Designing an antibody Fv against TusB

The target is TusB, a tRNA 5-methylaminomethyl-2-thiouridine synthase protein from Nitrincola.

Target sequence: MSRSLHTLNTPPSDTDTLSHCLMALSEGDELLLIEDAVYFTLPAHRHKLPSGVPIHALAVDLQARGLTNATDISIISDPEFVNLTLHCNRVVSWF

The site includes a helix bearing T15, L18, S19, L22 and M23, a helical stretch from R46 to K48, the following loop through S51 and G52, and another loop bearing T71 and D72.

Starting Fv: VH: EVKLVESGGDLVKPGGSLKLSCAASGFTFSRYDMSWVRQTPDKRLEWVATINHDGSEKYYPDSVKGRFTISRDNAKNTLYLQIDSLKSEDTAIYFCARIGALGSLAYWGQGTSVTVSS VL: DIVMTQSPATLSVTPGDRVSLSCRASQTVDGYLHWYQQKSHESPRLLIKFASILESGIPSRFSGSGSGSDFTLSINSVEPEDVGVYYCQNSDTYPFTFGGGTKLEIK

In silico complex, binder last:
């Protein structure tokens, strides 16, 4: 089956981009938080992410923003990001 | 088919305790955030607890904080609610619910009845 | 806490009528508002998520609109099976709160 990696790079204040991303998710897809989207890992915003979908956050973007406490989110390195894209049939970017 | 079955509701006296259970099947339980919502006799709905998929975060309204404890056992596909220091206002039907997108409650169990009476 | 106010408390209609149910939040919830239907002796059922997105399996006669703090659930042509209580729910911030419900009855 086809598997898409969805990357989200907009902050929690951009509710339209989030909504469109979530409506496009299909079974087997995965979500990667990059840039300002890593702010979704904060307790005030975590409930806005989907459940039932593997969710990753890019380590360099978390570190750049001082965010180190995302215990229920998979934190991935740049090499792991590359590997994740190789496992997926396509990458869909949401900005 | 998603299925949620609550149990453990009973008649209890004020100050007592109960532990409610919710058996989950038809989905990968360990990937989903879960909630408890209660319905009082006047038909009002009240959210009472949320737990994230690995159990690392738990949330409660002030009305039950300190008395209610949500927990999960992902190996047993079971959600729990420990209810302590029961008050008459805790009389309700307690529903287990699976959290979907955007904090919505997409699937609900049938509920289990808790009655607090002297 | 965000107070969710629903009106009217009870709505009596004839099959085929178009109806609208109101939900007002005490502060903006940015579309993080969901609608549920509860039929007699059943658990609630999700109808509409994020103000306007119809849940899978829900008949197209149901629709949601609104944003910010004022929201409407519409039923284009009421059917007898639509009898029940309708609740709105905030999921913008904790605590998640529900409206008091609107009871829909058939004359």
């Amino acid at each position: 089956m086809s598997r898409s990696l969805h990357t989200l790079n907009t902050p929690p204040s951009d509710t339209d981009t989030l909504s469109h991303c979530l409506m496009a998710l299909s079974e087997g897809d995965e979500l990667l938080l990059i840039e300002d989207a890593v702010y979704f890992t904060l307790p005030a915003h975590r409930h806005k992410l989907p459940s039932g979908v593997p969710i990753h956050a890019l380590a360099v973007d978390l570190q750049a923003r001082g965010l180190t406490n995302a215990t229920d989110i998979s934190i991935i390195s740049d090499p792991e990001f590359v590997n994740l894209t190789l496992h997926c049939n396509r990458v869909v970017s949401w900005f | 088919e998603v299925k949620l079955v609550e149990s453990g509701g009973d008649l209890v006296k004020p100050g007592g305790s109960l532990k409610l259970s919710c058996a989950a099947s038809g989905f990968t339980f360990s990937r989903y955030d879960m909630s408890w919502v209660r319905q009082t006799p006047d038909k009002r709905l009240e959210w009472v607890a949320t737990i994230n998929h690995d159990g690392s975060e738990k949330y409660y309204p002030d009305s039950v904080k300190g008395r209610f404890t949500i927990s999960r056992d992902n190996a047993k596909n079971t959600l729990y609610l420990q209810i302590d220091s029961l008050k008459s206002e805790d009389t309700a039907i307690y529903f287990c619910a699976r959290i979907g997108a955007l904090g919505s409650l997409a699937y609900w169990g049938q509920g289990t009845s808790v009655t607090v009476s002297s | 806490d965000i107070v969710m106010t629903q009106s009217p408390a009870t709505l009596s209609v004839t099959p085929g009528d178009r109806v609208s149910l109101s939900c007002r939040a005490s502060q903006t919830v940015d579309g993080y508002l969901h609608w549920y239907q509860q039929k007699s002796h059943e658990s609630p059922r999700l109808l509409i998520k994020f103000a306007s997105i119809l849940e899978s399996g829900i008949p197209s006669r149901f629709s949601g609109s609104g944003s910010g703090s004022d929201f409407t659930l519409s039923i284009n042509s009421v059917e007898p099976e639509d009898v029940g209580v309708y609740y709105c729910q905030n999921s913008d911030t904790y605590p998640f709160t529900f409206g008091g419900g609107t009871k829909l009855e058939i004359k």

Antibody residues are marked VH or VL and numbered sequentially along each chain; unmarked residues belong to the target. All structures and binding verdicts here come from computation rather than measurement. Each mutant is compared with the parent sequence, the best design up to that point.

1. The first edit is D to H at position 30 of VL, in CDR-L1, where the aspartate only grazes T15. The mutant is expected to be a weaker binder. It cannot be placed reliably on the target. Losing the negative charge may matter, but so faint a contact does not explain the result.

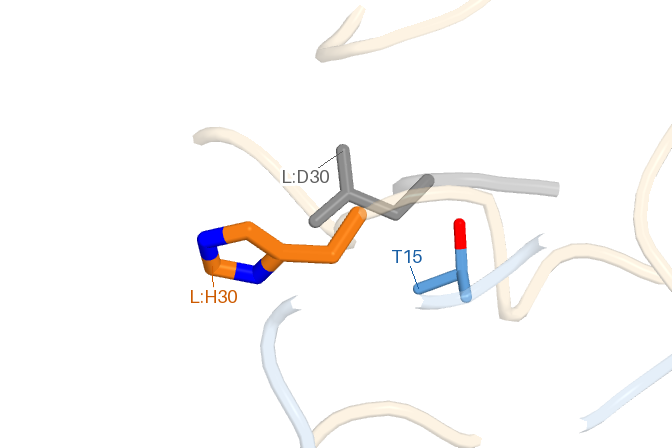
VL D30H is shown near T15, with the old side chain gray, the new one orange and target residues blue, as in all the close-ups. Here and below, any dashes link polar atoms that lie close in one sampled model; the text counts only contacts that most of the models share.

2. In CDR-L3, VL F96 rests against H47. Changing F to M at position 96 is predicted to be deleterious. No dependable model of the complex emerges, perhaps because a flexible methionine supports the histidine less well than a flat ring.

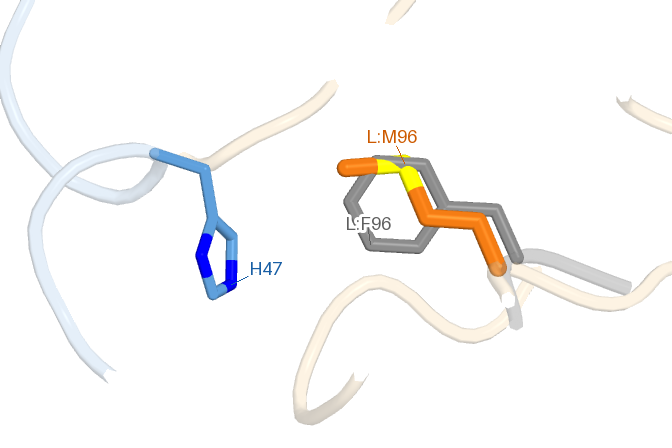
The VL F96M edit is shown with target H47.

3. This mutant changes Y to M at position 32 of VH, a CDR-H1 residue lying against S51 and G52. It is a poorer predicted binder. Its placement is uncertain, and the broad aromatic face probably suits this small-residue loop better than a narrow chain.

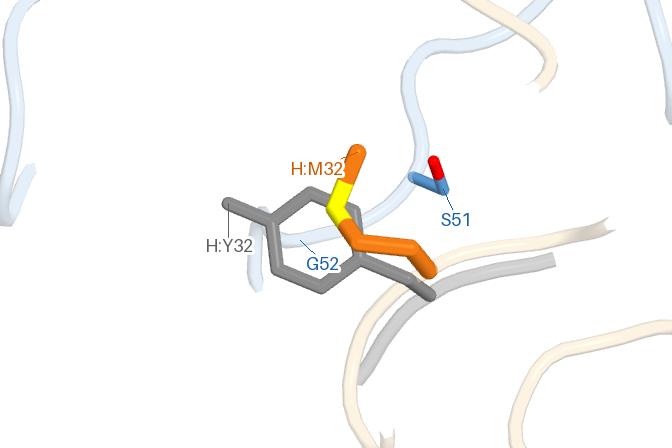
VH Y32M appears beside target S51 and G52.

4. VH S56, in CDR-H2, hydrogen-bonds to T71. The edit S to R at position 56 is predicted to be neutral, so the parent sequence stays. Arginine finds no lasting partner, and the salt bridge from VH D33 to R46 also disappears. Neither interaction seems indispensable.

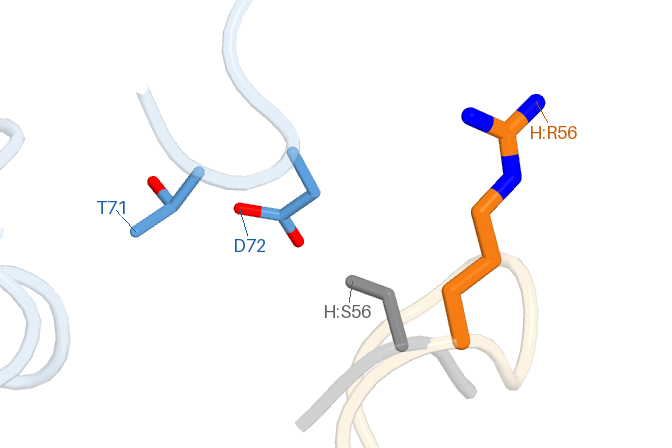
VH R56 and the serine it replaces are drawn with target T71 and D72.

5. Two VH edits come together: S to Q at position 56, the T71 partner, and L to Q at position 102, which touches L22 from CDR-H3. The pair is predicted to be harmless but brings no gain, and is not kept. VH Q56 makes no stable contact, while VH Q102 still meets L22. VH D33 trades its salt bridge and S51 packing for a backbone hydrogen bond with S51, and VH H53 loses its bond to D72. Both edited positions appear tolerant, though opposing effects could cancel.

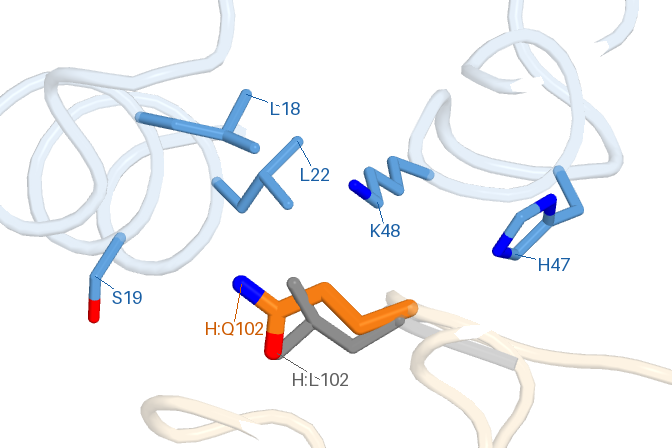
VH L102Q is shown among target L18, S19, L22, H47 and K48.

6. The next mutant combines H to F at position 53 of VH with I to L at position 53 of VL. The histidine lies against D72 and hydrogen-bonds to its backbone; the isoleucine, in CDR-L2, contacts M23. Together the edits are predicted to be harmful. The complex is no longer modelled with confidence. Phenylalanine cannot make the histidine's bond, but neither edit can be blamed separately.

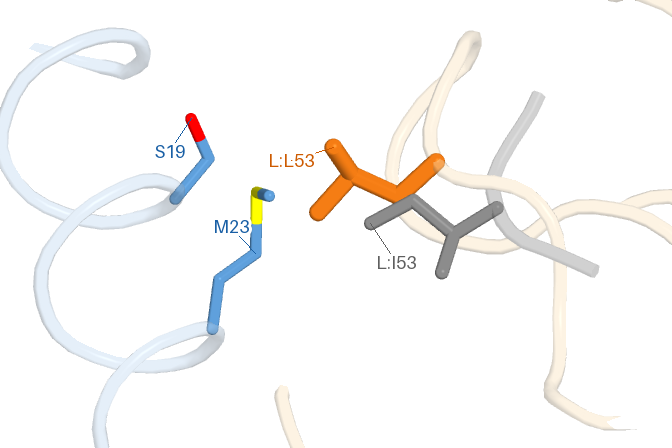
VL I53L is drawn with target S19 and M23.

7. VH D33, in CDR-H1, pairs with R46 and touches S51. With D to Q at position 33, the Fv is expected to be a weaker binder. No convincing pose is found. Since mutants 4 and 5 tolerate losing the salt bridge, glutamine's extra length may matter as well as its lack of charge.

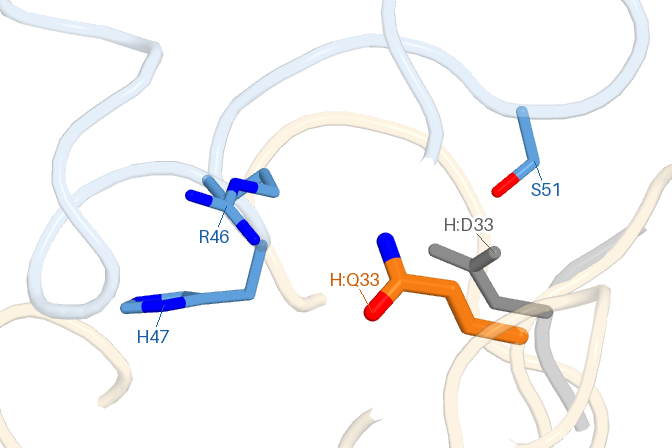
VH D33Q is shown with target R46, H47 and S51.

8. In CDR-L1, Y to R at position 32 of VL replaces a ring lying against T15 and K48. The edit is predicted to be deleterious. The binding geometry becomes uncertain, plausibly because aromatic packing gives way to a positive charge beside a lysine.

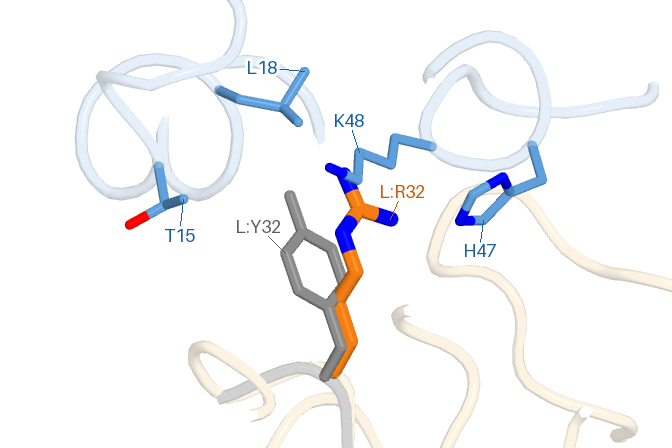
VL Y32R, laid onto the pose of the parent sequence, is shown with target T15, L18, H47 and K48.

9. VH N52, in CDR-H2, touches and hydrogen-bonds to D72. Changing N to K at position 52 gives a poorer predicted binder. It has no trustworthy pose. Although lysine complements the charge of D72, it may be too long here, and R46 is nearby.

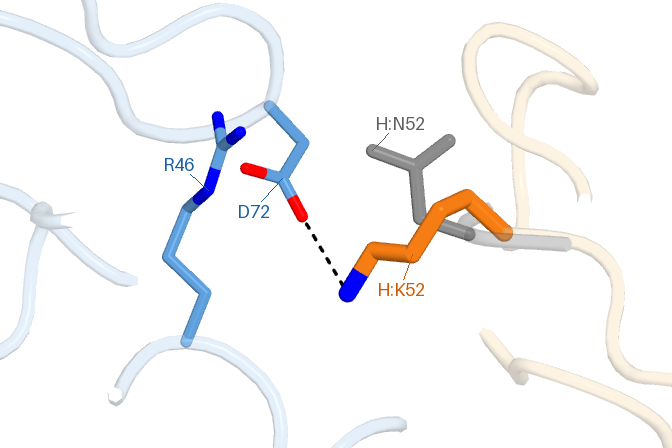
VH N52K appears with target R46 and D72.

10. In the same loop, the edit is D to N at position 54 of VH, which only brushes T71 and D72. This mutant is expected to be a stronger binder and becomes the parent sequence. The asparagine's contacts are equally light, and VH S56 loses its bond to T71. The likely benefit is removal of a negative charge near D72 with little change in shape.

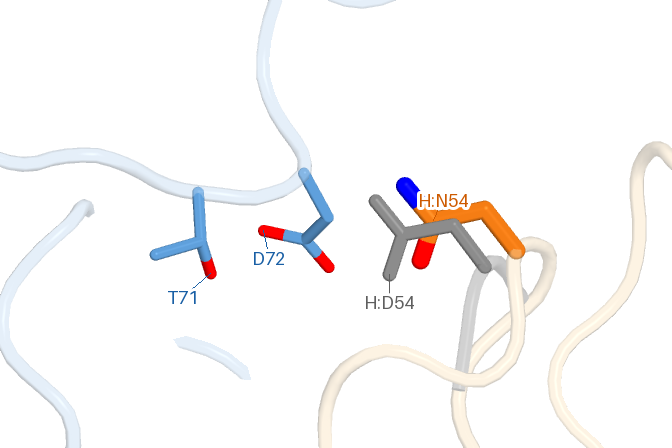
VH D54N is drawn beside target T71 and D72.

11. The edit Y to R at position 32 of VL returns on the new parent sequence, where tyrosine still contacts T15 and K48. It is predicted to be harmful. This time the arginine is seen against K48, bonding to its backbone, but not against T15. Despite some gains in VH, the R46 salt bridge goes, as do contacts of VH L102 with L18 and VL F50 with T15. A new hydrogen bond apparently cannot replace the ring's packing.

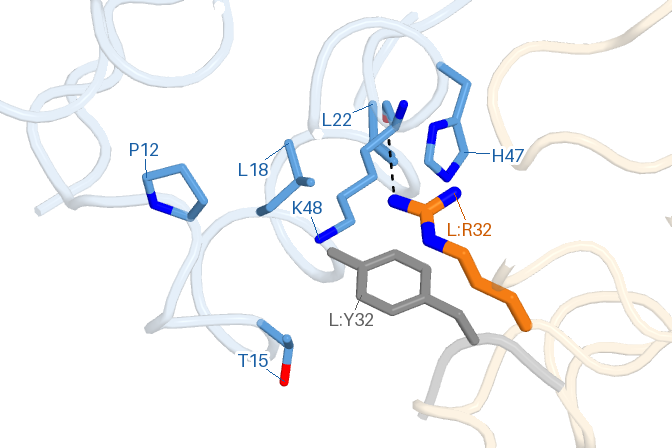
VL Y32R is shown among target P12, T15, L18, L22, H47 and K48.

12. VH L102 now lies against L18 and L22. The edit L to A at position 102 is predicted to be beneficial and is carried forward. Alanine barely reaches the target, but VH I99 settles against S51, VH G100 forms a backbone hydrogen bond with S51, and VL F50 reaches L18. VH D33 and VH N52 lose some packing. A small side chain probably lets the neighbors seat more closely, which the bulkier glutamine of mutant 5 would not.

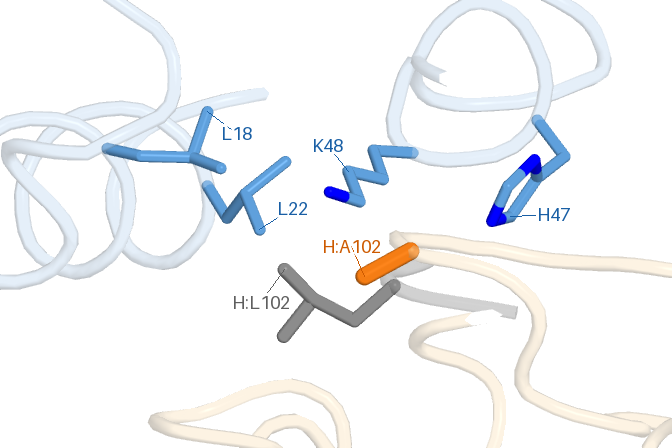
VH L102A is drawn with target L18, L22, H47 and K48.

13. Two VL edits follow: Y to S at position 32, which contacts L18 and K48, and F to I at position 50, which covers T15, L18 and S19 from CDR-L2. The mutant is a poorer predicted binder. Both replacements only skim the target. New bonds from VH N54 and VH S56 to T71, and a salt bridge from VL D30 to K48, seem unable to offset the joint loss of aromatic surface.

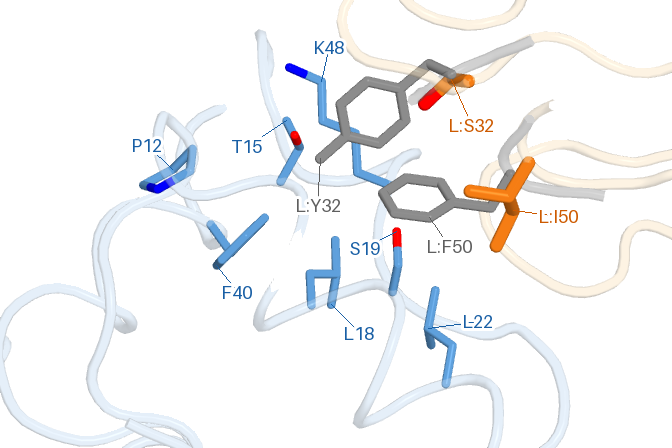
VL F50I and Y32S are shown with target P12, T15, L18, S19, L22, F40 and K48.

14. In CDR-H3, G to S at position 103 of VH alters a residue scarcely touching H47. The edit is predicted to be neutral and is not retained. Serine hydrogen-bonds to the H47 backbone, and other contacts form, including VH A102 with K48. The contacts do not explain why these additions bring no gain.

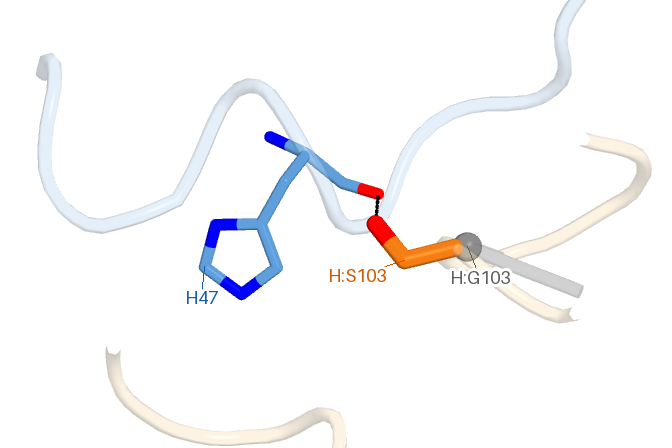
VH G103S appears next to target H47.

15. This mutant pairs I to N at position 99 of VH with G to L at position 31 of VL. The isoleucine touches S51 and bonds to it through the backbone; the glycine grazes T15. The pair is predicted to be helpful, and both edits are kept. VH N99 retains the backbone bond, while VL L31 packs against T15. VH A101 reaches P50, and VH N54 and VH S56 bond to T71, although VL D92 loses its bond to H47. Fuller coverage of the helix may contribute, but the edits are not tested separately.

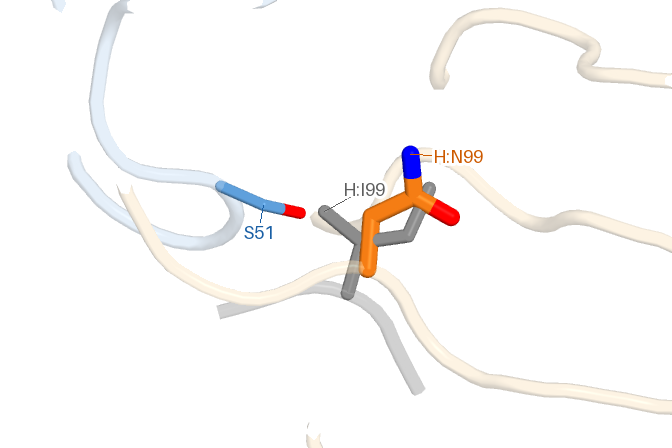
VH I99N is drawn with target S51.

The best design is mutant 15, carrying VH D54N, I99N and L102A with VL G31L. It is expected to be a much stronger binder than the starting Fv, and its interface is modelled with confidence.

Final Fv: VH: EVKLVESGGDLVKPGGSLKLSCAASGFTFSRYDMSWVRQTPDKRLEWVATINHNGSEKYYPDSVKGRFTISRDNAKNTLYLQIDSLKSEDTAIYFCARNGAAGSLAYWGQGTSVTVSS VL: DIVMTQSPATLSVTPGDRVSLSCRASQTVDLYLHWYQQKSHESPRLLIKFASILESGIPSRFSGSGSGSDFTLSINSVEPEDVGVYYCQNSDTYPFTFGGGTKLEIK

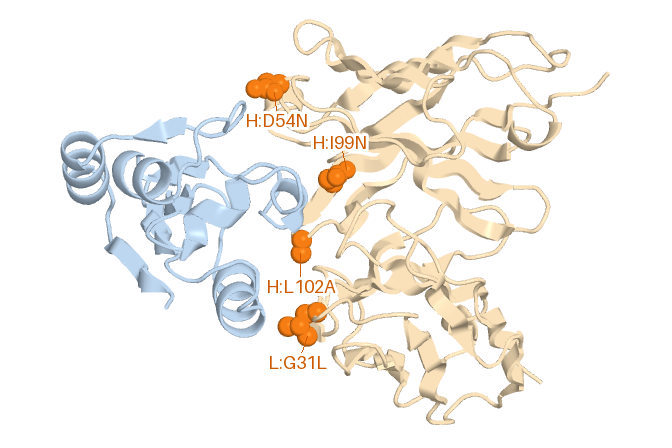
The final complex is shown with the target pale blue, the Fv pale orange and side chains that differ from the start as orange spheres.

The predictions favor aromatic side chains at VL 32 and VL 50 over the T15 helix, at VL 96 against H47, and at VH 32 against S51 and G52. Leucine at VL 31 with asparagine at VH 99 is favored as a pair. A small residue at VH 102 suits a CDR-H3 that grips H47, K48 and S51 through backbone bonds. The models also prefer aspartate at VH 33 near R46 and at VL 30, and neutral polar residues at VH 52 to 54 facing D72, while VH 56 is permissive. They disfavor replacing the interface's aromatic rings, lengthening VH 33 or VH 52, and placing like charges beside D72 or K48.